# Recognition of a Flavin Oxidoreductase by a Nanobody

A surface that mixes charged, polar and nonpolar groups poses a problem of exchange: a binder must displace water and repay that cost with contacts suited to each patch. Here the surface belongs to a flavin oxidoreductase from Brevibacterium, and the binder is a 120-residue nanobody. All structures and outcomes are computed predictions, not measurements.

Target sequence: MSADPEDFKHAFRHHPAGVAVITAQSPDGPIGLTVSSLASVTLQPPMLHFSVSTARYSASRLLGAETFVVNTLGAEHAEIARAFARSDGPRFTPEQGFATLEGGDPYLPGAHAVLHCRFASQTPAGDSTVCVGEITDIITAEPGRALVYVDREFYALDAADRI

Starting nanobody: QVQLQESGGGLVQAGGSLRLSCAASGRTLSTYDVAWFRQTPGKEREFVAAISASGGNTLYADSVKGRLTISRGNAKNTVSLQMNVLKPDDTAVYYCAAVEGGINSYFAYWGQGTQVTVSS

Structure prediction before any mutation:
């Protein structure tokens, strides 16, 4: 017996999450999708995880890549977060400002962190896949305000909100 | 909350064709990415094909490339799977799934499935 899907959605809608865009290069062009499931896993070796629904077009392409980039987003990147959450959103436009790492993977200069990864594992979980990446290179920038996604809205954290 | 309904399944001879349809109850699928999966008894659901909300992006499993075509209707109210040159191995229950766009896009809504049986 499983929990009610509507209760599940209500519970996680109210749970605040950080936001990242996962990017990778493929022979058919660049790949990107927004996730809100990113978390660190372990320091040695340095690893992270996230999950993707394998029914999503961009996720299916990502799972075939050898390397990928996790671009952690700040409040100034909310438009990019929205664009890459939809399969038909604008992707990799000049205005979005993506650049290319050695090896061809796209990355977002000015992301709060750029984490270049190789897949360590891909584990089925229902109609989703839990992905673990080993981080091979990190670029950081001076972080602006944190971006939080909760109740289907984006919020920027302000220093005045510190408790 | 969103209920999907598949239609168009049935019995067909090998080499034949079927057209499956997927619609939400009384509403459009225009804001959803849609995928088709299939399942035989005792196995996990297998990805078949997907189409983006705009209809501009499609993806197919290697096992069906060149034989199946996923498309949206003119008003994007339905999603169809045209299945040509069918083989006995295509026998399965076919499910459509709609993925709500947005940041929490792992909320997939599933139909109840339609049986496709390909006789040799």
């Amino acid at each position: 017996m499983s929990a009610d899907p509507e209760d599940f959605k209500h519970a996680f809608r109210h749970h605040p999450a950080g936001v990242a865009v996962i990017t990778a290069q493929s022979p058919d062009g660049p790949i990107g999708l927004t996730v809100s499931s990113l978390a660190s896993v372990t320091l040695q070796p340095p690893m992270l995880h996230f999950s993707v629904s394998t029914a999503r077009y961009s996720a299916s392409r990502l799972l075939g890549a050898e390397t990928f980039v996790v671009n952690t987003l700040g409040a100034e990147h909310a438009e990019i977060a929205r664009a890459f959450a939809r399969s038909d959103g604008p992707r990799f436009t000049p205005e979005q400002g993506f650049a290319t790492l050695e090896g061809g993977d796209p990355y977002l200069p000015g992301a709060h962190a750029v984490l270049h990864c190789r897949f360590a594992s891909q584990t089925p979980a229902g109609d989703s896949t839990v992905c673990v990446g080993e981080i091979t290179d990190i670029i950081t920038a001076e972080p602006g305000r944190a971006l939080v996604y909760v109740d289907r809205e984006f919020y920027a954290l302000d220093a005045a909100d510190r408790i | 909350q969103v209920q999907l309904q598949e239609s168009g399944g049935g019995l067909v001879q090998a080499g034949g064709s079927l057209r499956l349809s997927c619609a939400a109850s009384g509403r459009t699928l225009s804001t959803y990415d849609v995928a088709w999966f299939r399942q035989t008894p005792g196995k996990e659901r297998e990805f078949v094909a997907a189409i983006s909300a705009s209809g501009g992006n499609t993806l197919y499993a290697d096992s069906v490339k060149g034989r199946l075509t996923i498309s949206r209707g003119n008003a994007k109210n339905t999603v169809s799977l045209q299945m040509n040159v069918l083989k006995p191995d295509d026998t399965a229950v076919y499910y459509c799934a709609a993925v709500e766009g947005g940041i929490n896009s792992y909320f997939a809504y599933w139909g109840q499935g339609t049986q496709v049986t390909v006789s040799s």

Residues are numbered sequentially along each chain, not by an antibody scheme. Mutations are always in the binder, and the starting nanobody serves as the current lead until displaced.

## 1. Mutant p.Ile103Arg

Binder Ile103, in CDR3, rests against target Thr34, Tyr149 and Phe154. Benchmarked against the current lead, p.Ile103Arg ranks lower for predicted binding and is dropped. The arginine gives up those contacts and lies near target Arg152, probably trading nonpolar packing for charge repulsion.

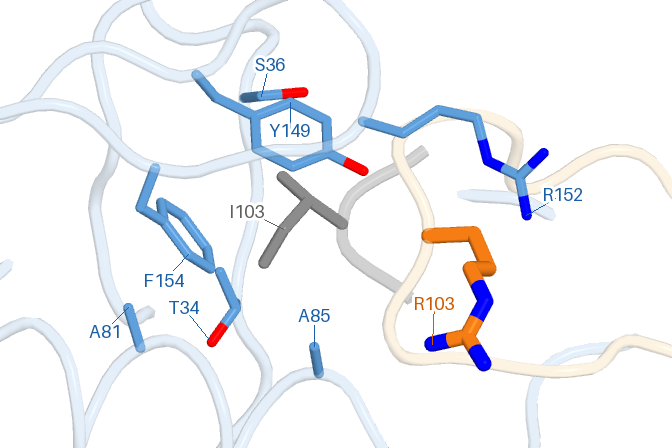
The p.Ile103Arg site, with the old side chain gray, the new one orange, and target residues including Tyr149, Arg152 and Phe154 blue. The close-ups each come from a single predicted structure, whose polar contacts are dashed; a bond that most other predictions lack is treated as absent in the text.

## 2. Mutant p.Ala35Tyr

Binder Ala35, in CDR1, only grazes target Ala55. If p.Ala35Tyr is made, the nanobody is expected to bind worse, so alanine stays. Tyrosine reaches target Arg56, but the pose shifts and CDR2 loses contacts with target Tyr57 and Ser60. New salt bridges from binder Glu100 apparently fail to compensate.

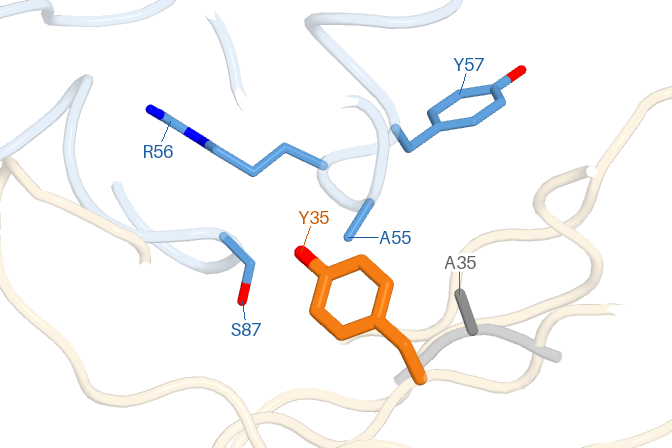
The p.Ala35Tyr site with target Ala55, Arg56 and Tyr57.

## 3. Mutant p.Ala108Glu

Binder Ala108, in CDR3, makes marginal contact with target Asp127. Predicted affinity following p.Ala108Glu turns out far higher, and this mutant becomes the current lead.

In a shifted pose, the glutamate forms salt bridges with target Arg13 and Arg152, while its backbone hydrogen-bonds to target Lys9. Binder Asp33 also pairs with target Arg56, and framework Phe37 and Phe47 gain contacts. Charge complementarity is the likely driver, helped by the new seating.

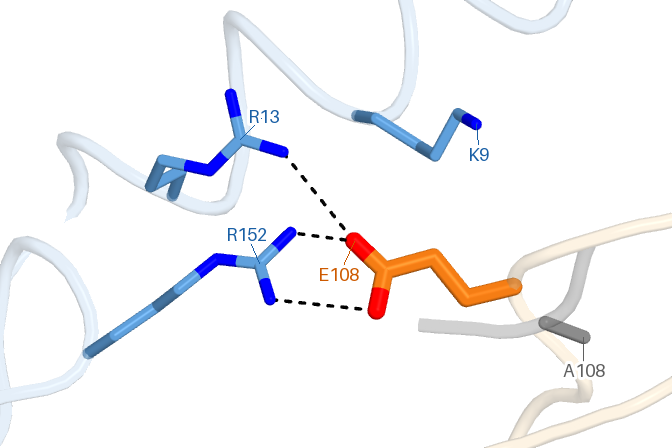
The p.Ala108Glu site with target Lys9, Arg13 and Arg152, the old binder superimposed on the new pose.

## 4. Mutant p.Asp33Asn, p.Gly102Pro, p.Tyr109Phe

Binder Asp33 pairs with target Arg56 and hydrogen-bonds to target Ser87, while binder Gly102 and Tyr109 merely brush the surface. With p.Asp33Asn, p.Gly102Pro and p.Tyr109Phe, modelled affinity falls sharply, and the current lead stands. Asparagine keeps the hydrogen bond but loses the salt bridge, and proline meets target Arg56. Lost charge or a constrained loop could be responsible.

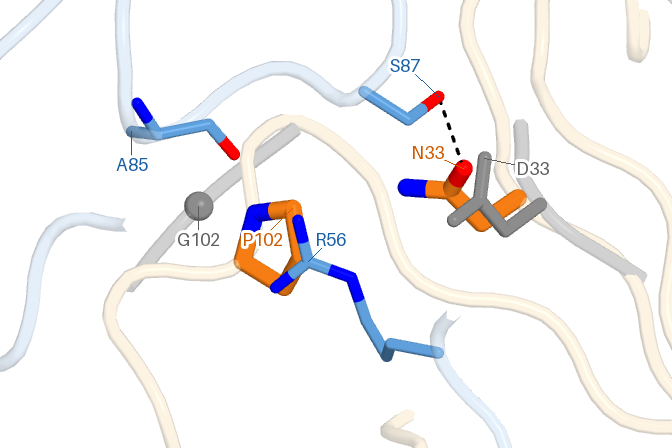
The p.Gly102Pro and p.Asp33Asn sites with target Arg56, Ala85 and Ser87.

## 5. Mutant p.Asp33Glu, p.Ser105Gly, p.Tyr109His

Binder Asp33 holds target Arg56 and Ser87, binder Ser105 hydrogen-bonds to target Ser51 and Ser128, and binder Tyr109 is peripheral. The mutant combining p.Asp33Glu, p.Ser105Gly and p.Tyr109His is predicted to be about as good a binder as the current lead, which is retained. Glutamate preserves the salt bridge, glycine's backbone bonds to target Ser53 and Arg56, and histidine finds no lasting partner. Gains and losses may cancel.

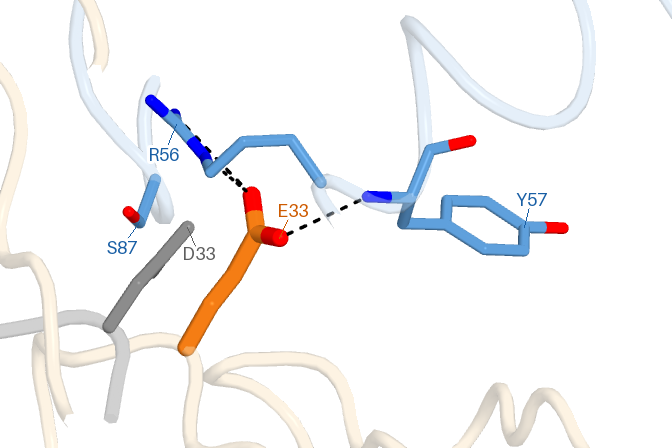
The p.Asp33Glu site with target Arg56, Tyr57 and Ser87.

## 6. Mutant p.Asp33Glu, p.Ile103Thr, p.Tyr106Thr

Binder Ile103 lies against target Thr34, Ser36, Ala85 and Tyr149, binder Tyr106 against target Phe8, and binder Asp33 beside target Arg56. Together, p.Asp33Glu, p.Ile103Thr and p.Tyr106Thr show reduced predicted binding and are discarded. Binder Thr103 adds a hydrogen bond to target Ser36, but Thr106 no longer reaches the target's Phe8. Losing that aromatic contact is one plausible cost, although no mutation is isolated.

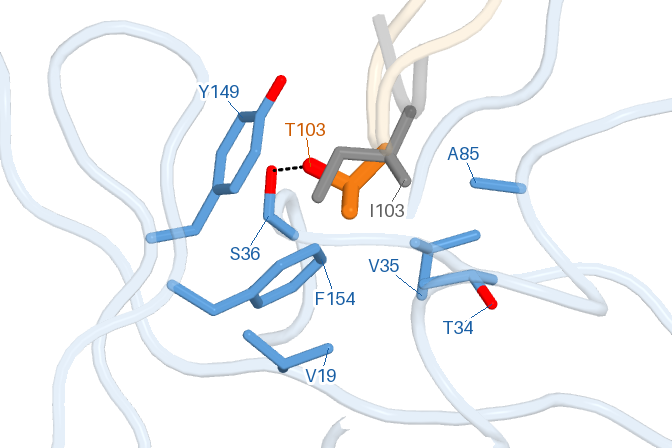
The p.Ile103Thr site with target Thr34, Ser36, Tyr149 and Phe154.

## 7. Mutant p.Asp33Ser

Binder Asp33 offers a charge to target Arg56 and a hydrogen bond to target Ser87. Against the current lead, p.Asp33Ser ranks lower for computed binding, so aspartate stays. Serine retains only the hydrogen bond. With no other contact changing, the salt bridge appears to be what matters.

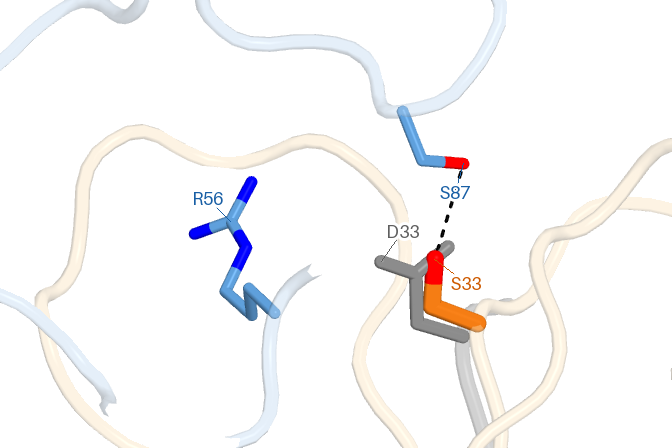
The p.Asp33Ser site with target Arg56 and Ser87.

## 8. Mutant p.Asp33Glu, p.Ser52Ala

Binder Ser52, in CDR2, skims target Ser87, the hydrogen-bond partner of binder Asp33. If p.Asp33Glu and p.Ser52Ala are made, the nanobody is predicted to bind worse, and neither is kept. Glutamate still pairs with target Arg56 but loses the bond to Ser87, while alanine remains marginal. The longer acid may fit less well, though the alanine could share the blame.

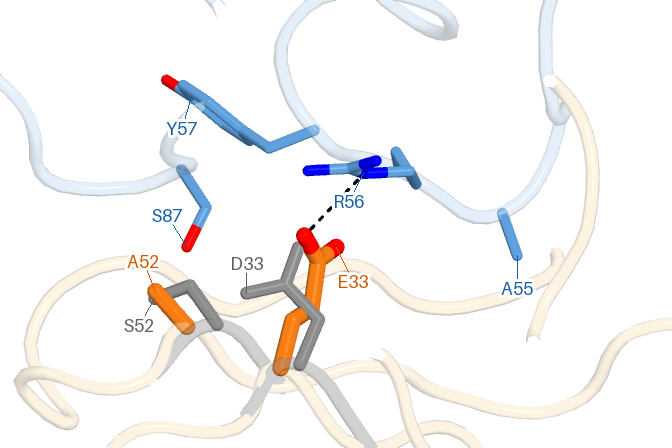
The p.Asp33Glu and p.Ser52Ala sites with target Arg56, Tyr57 and Ser87.

## 9. Mutant p.Asn57Ser, p.Glu108Ala

Binder Asn57 leans on target Tyr57, and binder Glu108 engages target Lys9, Arg13 and Arg152. Modelled affinity following p.Asn57Ser and p.Glu108Ala turns out lower, leaving the current lead in place. Those contacts disappear, the pose shifts, and binder Asp33 loses its salt bridge. This reversal suggests that Glu108 helps seat the whole nanobody.

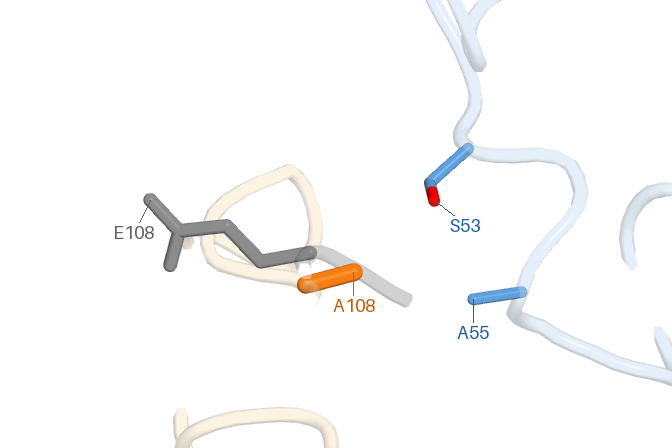
The p.Glu108Ala site with target Ser53 and Ala55, the old binder superimposed on the new pose.

## 10. Mutant p.Gly102Ile

Binder Gly102 lightly contacts target Arg56 and Ala85. When the nanobody is modified through p.Gly102Ile, its predicted affinity holds roughly steady, and glycine is retained. Isoleucine settles against target Leu33, Arg56 and Ala85, with a main-chain hydrogen bond to the last. There seems to be room here, but the contacts do not explain why filling it brings no gain.

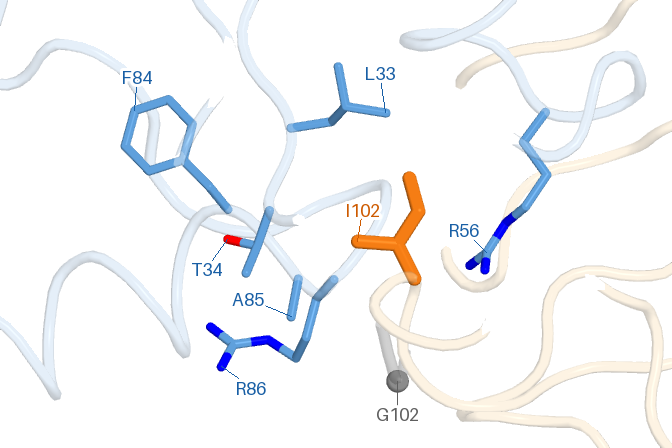
The p.Gly102Ile site with target Leu33, Arg56 and Ala85.

## 11. Mutant p.Ile103Val, p.Ser105Pro

Binder Ile103 occupies the patch around target Thr34 and Tyr149, while binder Ser105 touches target Ser51, Val52 and Ser128. The mutant carrying p.Ile103Val and p.Ser105Pro is predicted to be a better binder and becomes the current lead.

Valine exchanges contact with target Ala85 for target Val35. Proline gives up the hydrogen bond to target Ser51 but keeps the packing and the backbone bond to target Ser128. Its ring may preorganize CDR3, or valine may fit more snugly; the contributions cannot be separated.

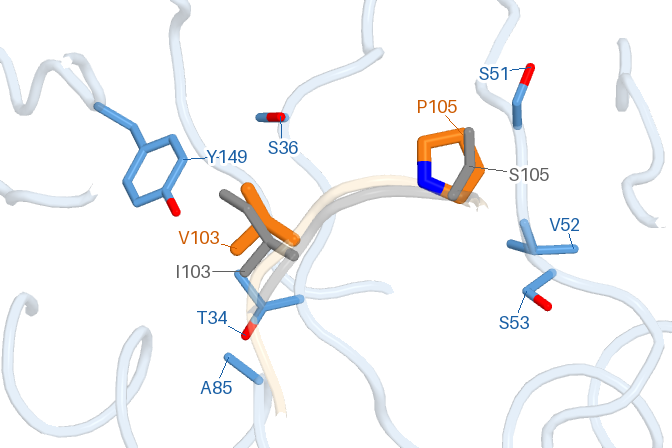
The p.Ile103Val and p.Ser105Pro sites with target Thr34, Ser51, Val52 and Tyr149.

## 12. Mutant p.Ala53Gly, p.Gly101Arg, p.Glu108Arg

Binder Ala53 contacts target Ser87 and Asp88, binder Gly101 grazes target Arg56 and Arg86, and binder Glu108 pairs with target Arg152. Combined, p.Ala53Gly, p.Gly101Arg and p.Glu108Arg show greatly reduced predicted binding and are rejected. The complex cannot be modelled reliably, so new contacts are unknown. Repulsion between the added arginines and the basic surface is a reasonable inference.

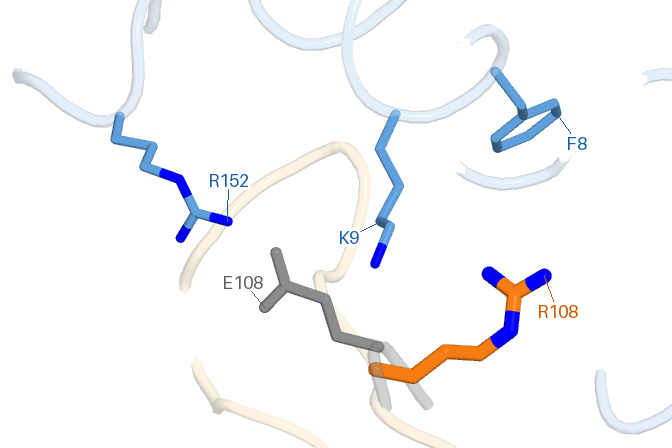
The p.Glu108Arg site with target Phe8, Lys9 and Arg152, the mutant superimposed on the earlier pose.

## 13. Mutant p.Ala35Asn, p.Leu59Ile

Binder Leu59 covers target Ala55, Tyr57 and Ser60, with binder Ala35 at the edge of that patch. Benchmarked against the current lead, p.Ala35Asn with p.Leu59Ile ranks far lower for predicted binding and is set aside. No dependable placement emerges to explain why. Either the larger, polar asparagine or the altered branching of isoleucine might disturb the fit.

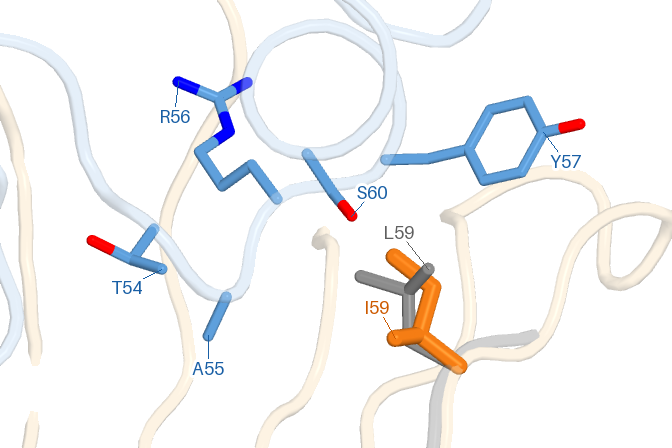
The p.Leu59Ile site with target Ala55, Tyr57 and Ser60, the mutant superimposed on the earlier pose.

## 14. Mutant p.Ala35Asp, p.Leu59Ala, p.Tyr106Phe

Binder Ala35 and Leu59 adjoin target Ala55, and binder Tyr106 meets target Phe8. If p.Ala35Asp, p.Leu59Ala and p.Tyr106Phe are made, the nanobody is expected to bind far worse, so the current lead stands. The pose shifts, and neither aspartate nor alanine holds a stable contact. Phenylalanine still meets target Phe8, which makes the other mutations the likelier causes.

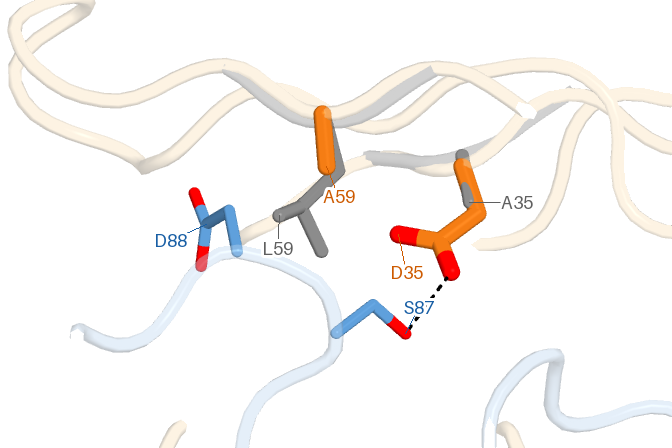
The p.Leu59Ala and p.Ala35Asp sites with target Ser87 and Asp88, the old binder superimposed on the new pose.

## 15. Mutant p.Val99Asp, p.Gly101Leu, p.Gly102Glu

Binder Val99 rests on target Arg56, which binder Gly101 and Gly102 scarcely reach. Predicted affinity following p.Val99Asp, p.Gly101Leu and p.Gly102Glu turns out higher, making this the current lead.

Aspartate forms salt bridges with target Arg56 and Arg152, and leucine lies along the latter. Glutamate contacts target Leu33 and Arg56 and hydrogen-bonds to the backbones of target Ala59 and Ala85. Better charge pairing and fuller packing probably help, though no single mutation can take the credit.

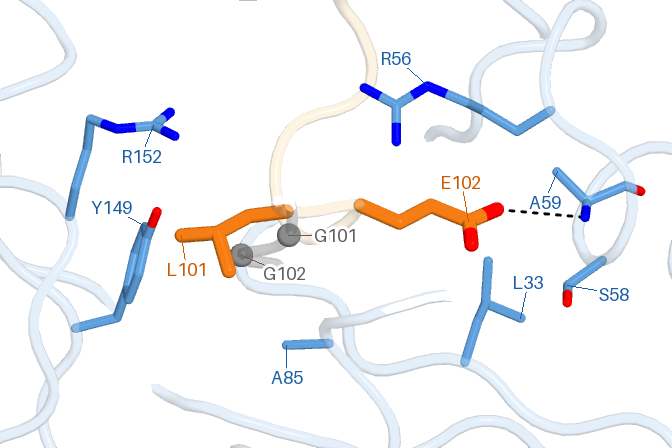
The p.Gly102Glu and p.Gly101Leu sites with target Arg56, Ala59, Ala85 and Arg152, the old binder superimposed on the new pose.

## What this target wants from a binder

Mutant 15 is the best design overall, with a confidently modelled interface and far better predicted binding than the start. It carries p.Val99Asp, p.Gly101Leu, p.Gly102Glu, p.Ile103Val, p.Ser105Pro and p.Ala108Glu.

Final nanobody: QVQLQESGGGLVQAGGSLRLSCAASGRTLSTYDVAWFRQTPGKEREFVAAISASGGNTLYADSVKGRLTISRGNAKNTVSLQMNVLKPDDTAVYYCAADELEVNPYFEYWGQGTQVTVSS

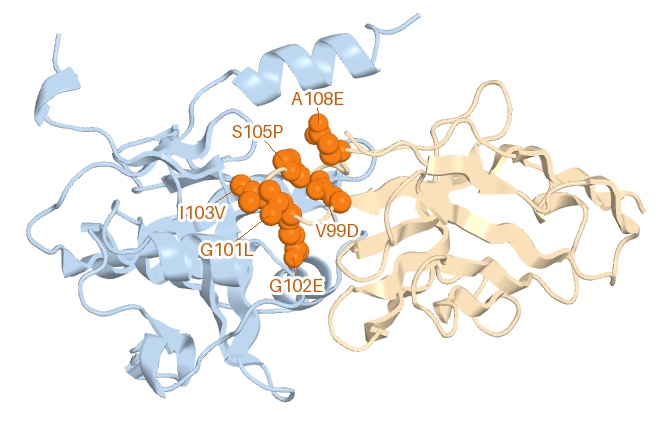
The final complex, with the target pale blue, the binder pale orange and side chains that differ from the start as orange spheres.

The predictions favor carboxylates placed to meet the target's arginines. Single mutations support binder Glu108, facing target Arg13 and Arg152, and binder Asp33, facing target Arg56. Binder Asp99 and Glu102 fit that pattern, although they arrive only in combination.

The models also favor nonpolar contacts around these charges: a compact aliphatic side chain at binder position 103 against target Thr34 and Tyr149, proline at 105 against target Val52, an aromatic ring at 106 against target Phe8, and leucine at 59 against target Tyr57. These preferences rest largely on combined mutations and are less certain.

The predictions argue against adding arginine to CDR3 where it faces the basic surface, removing the acids at binder positions 33 and 108, or enlarging binder Ala35. Even an acid at position 35 finds no partner, suggesting that negative charge pays only where the target can answer it.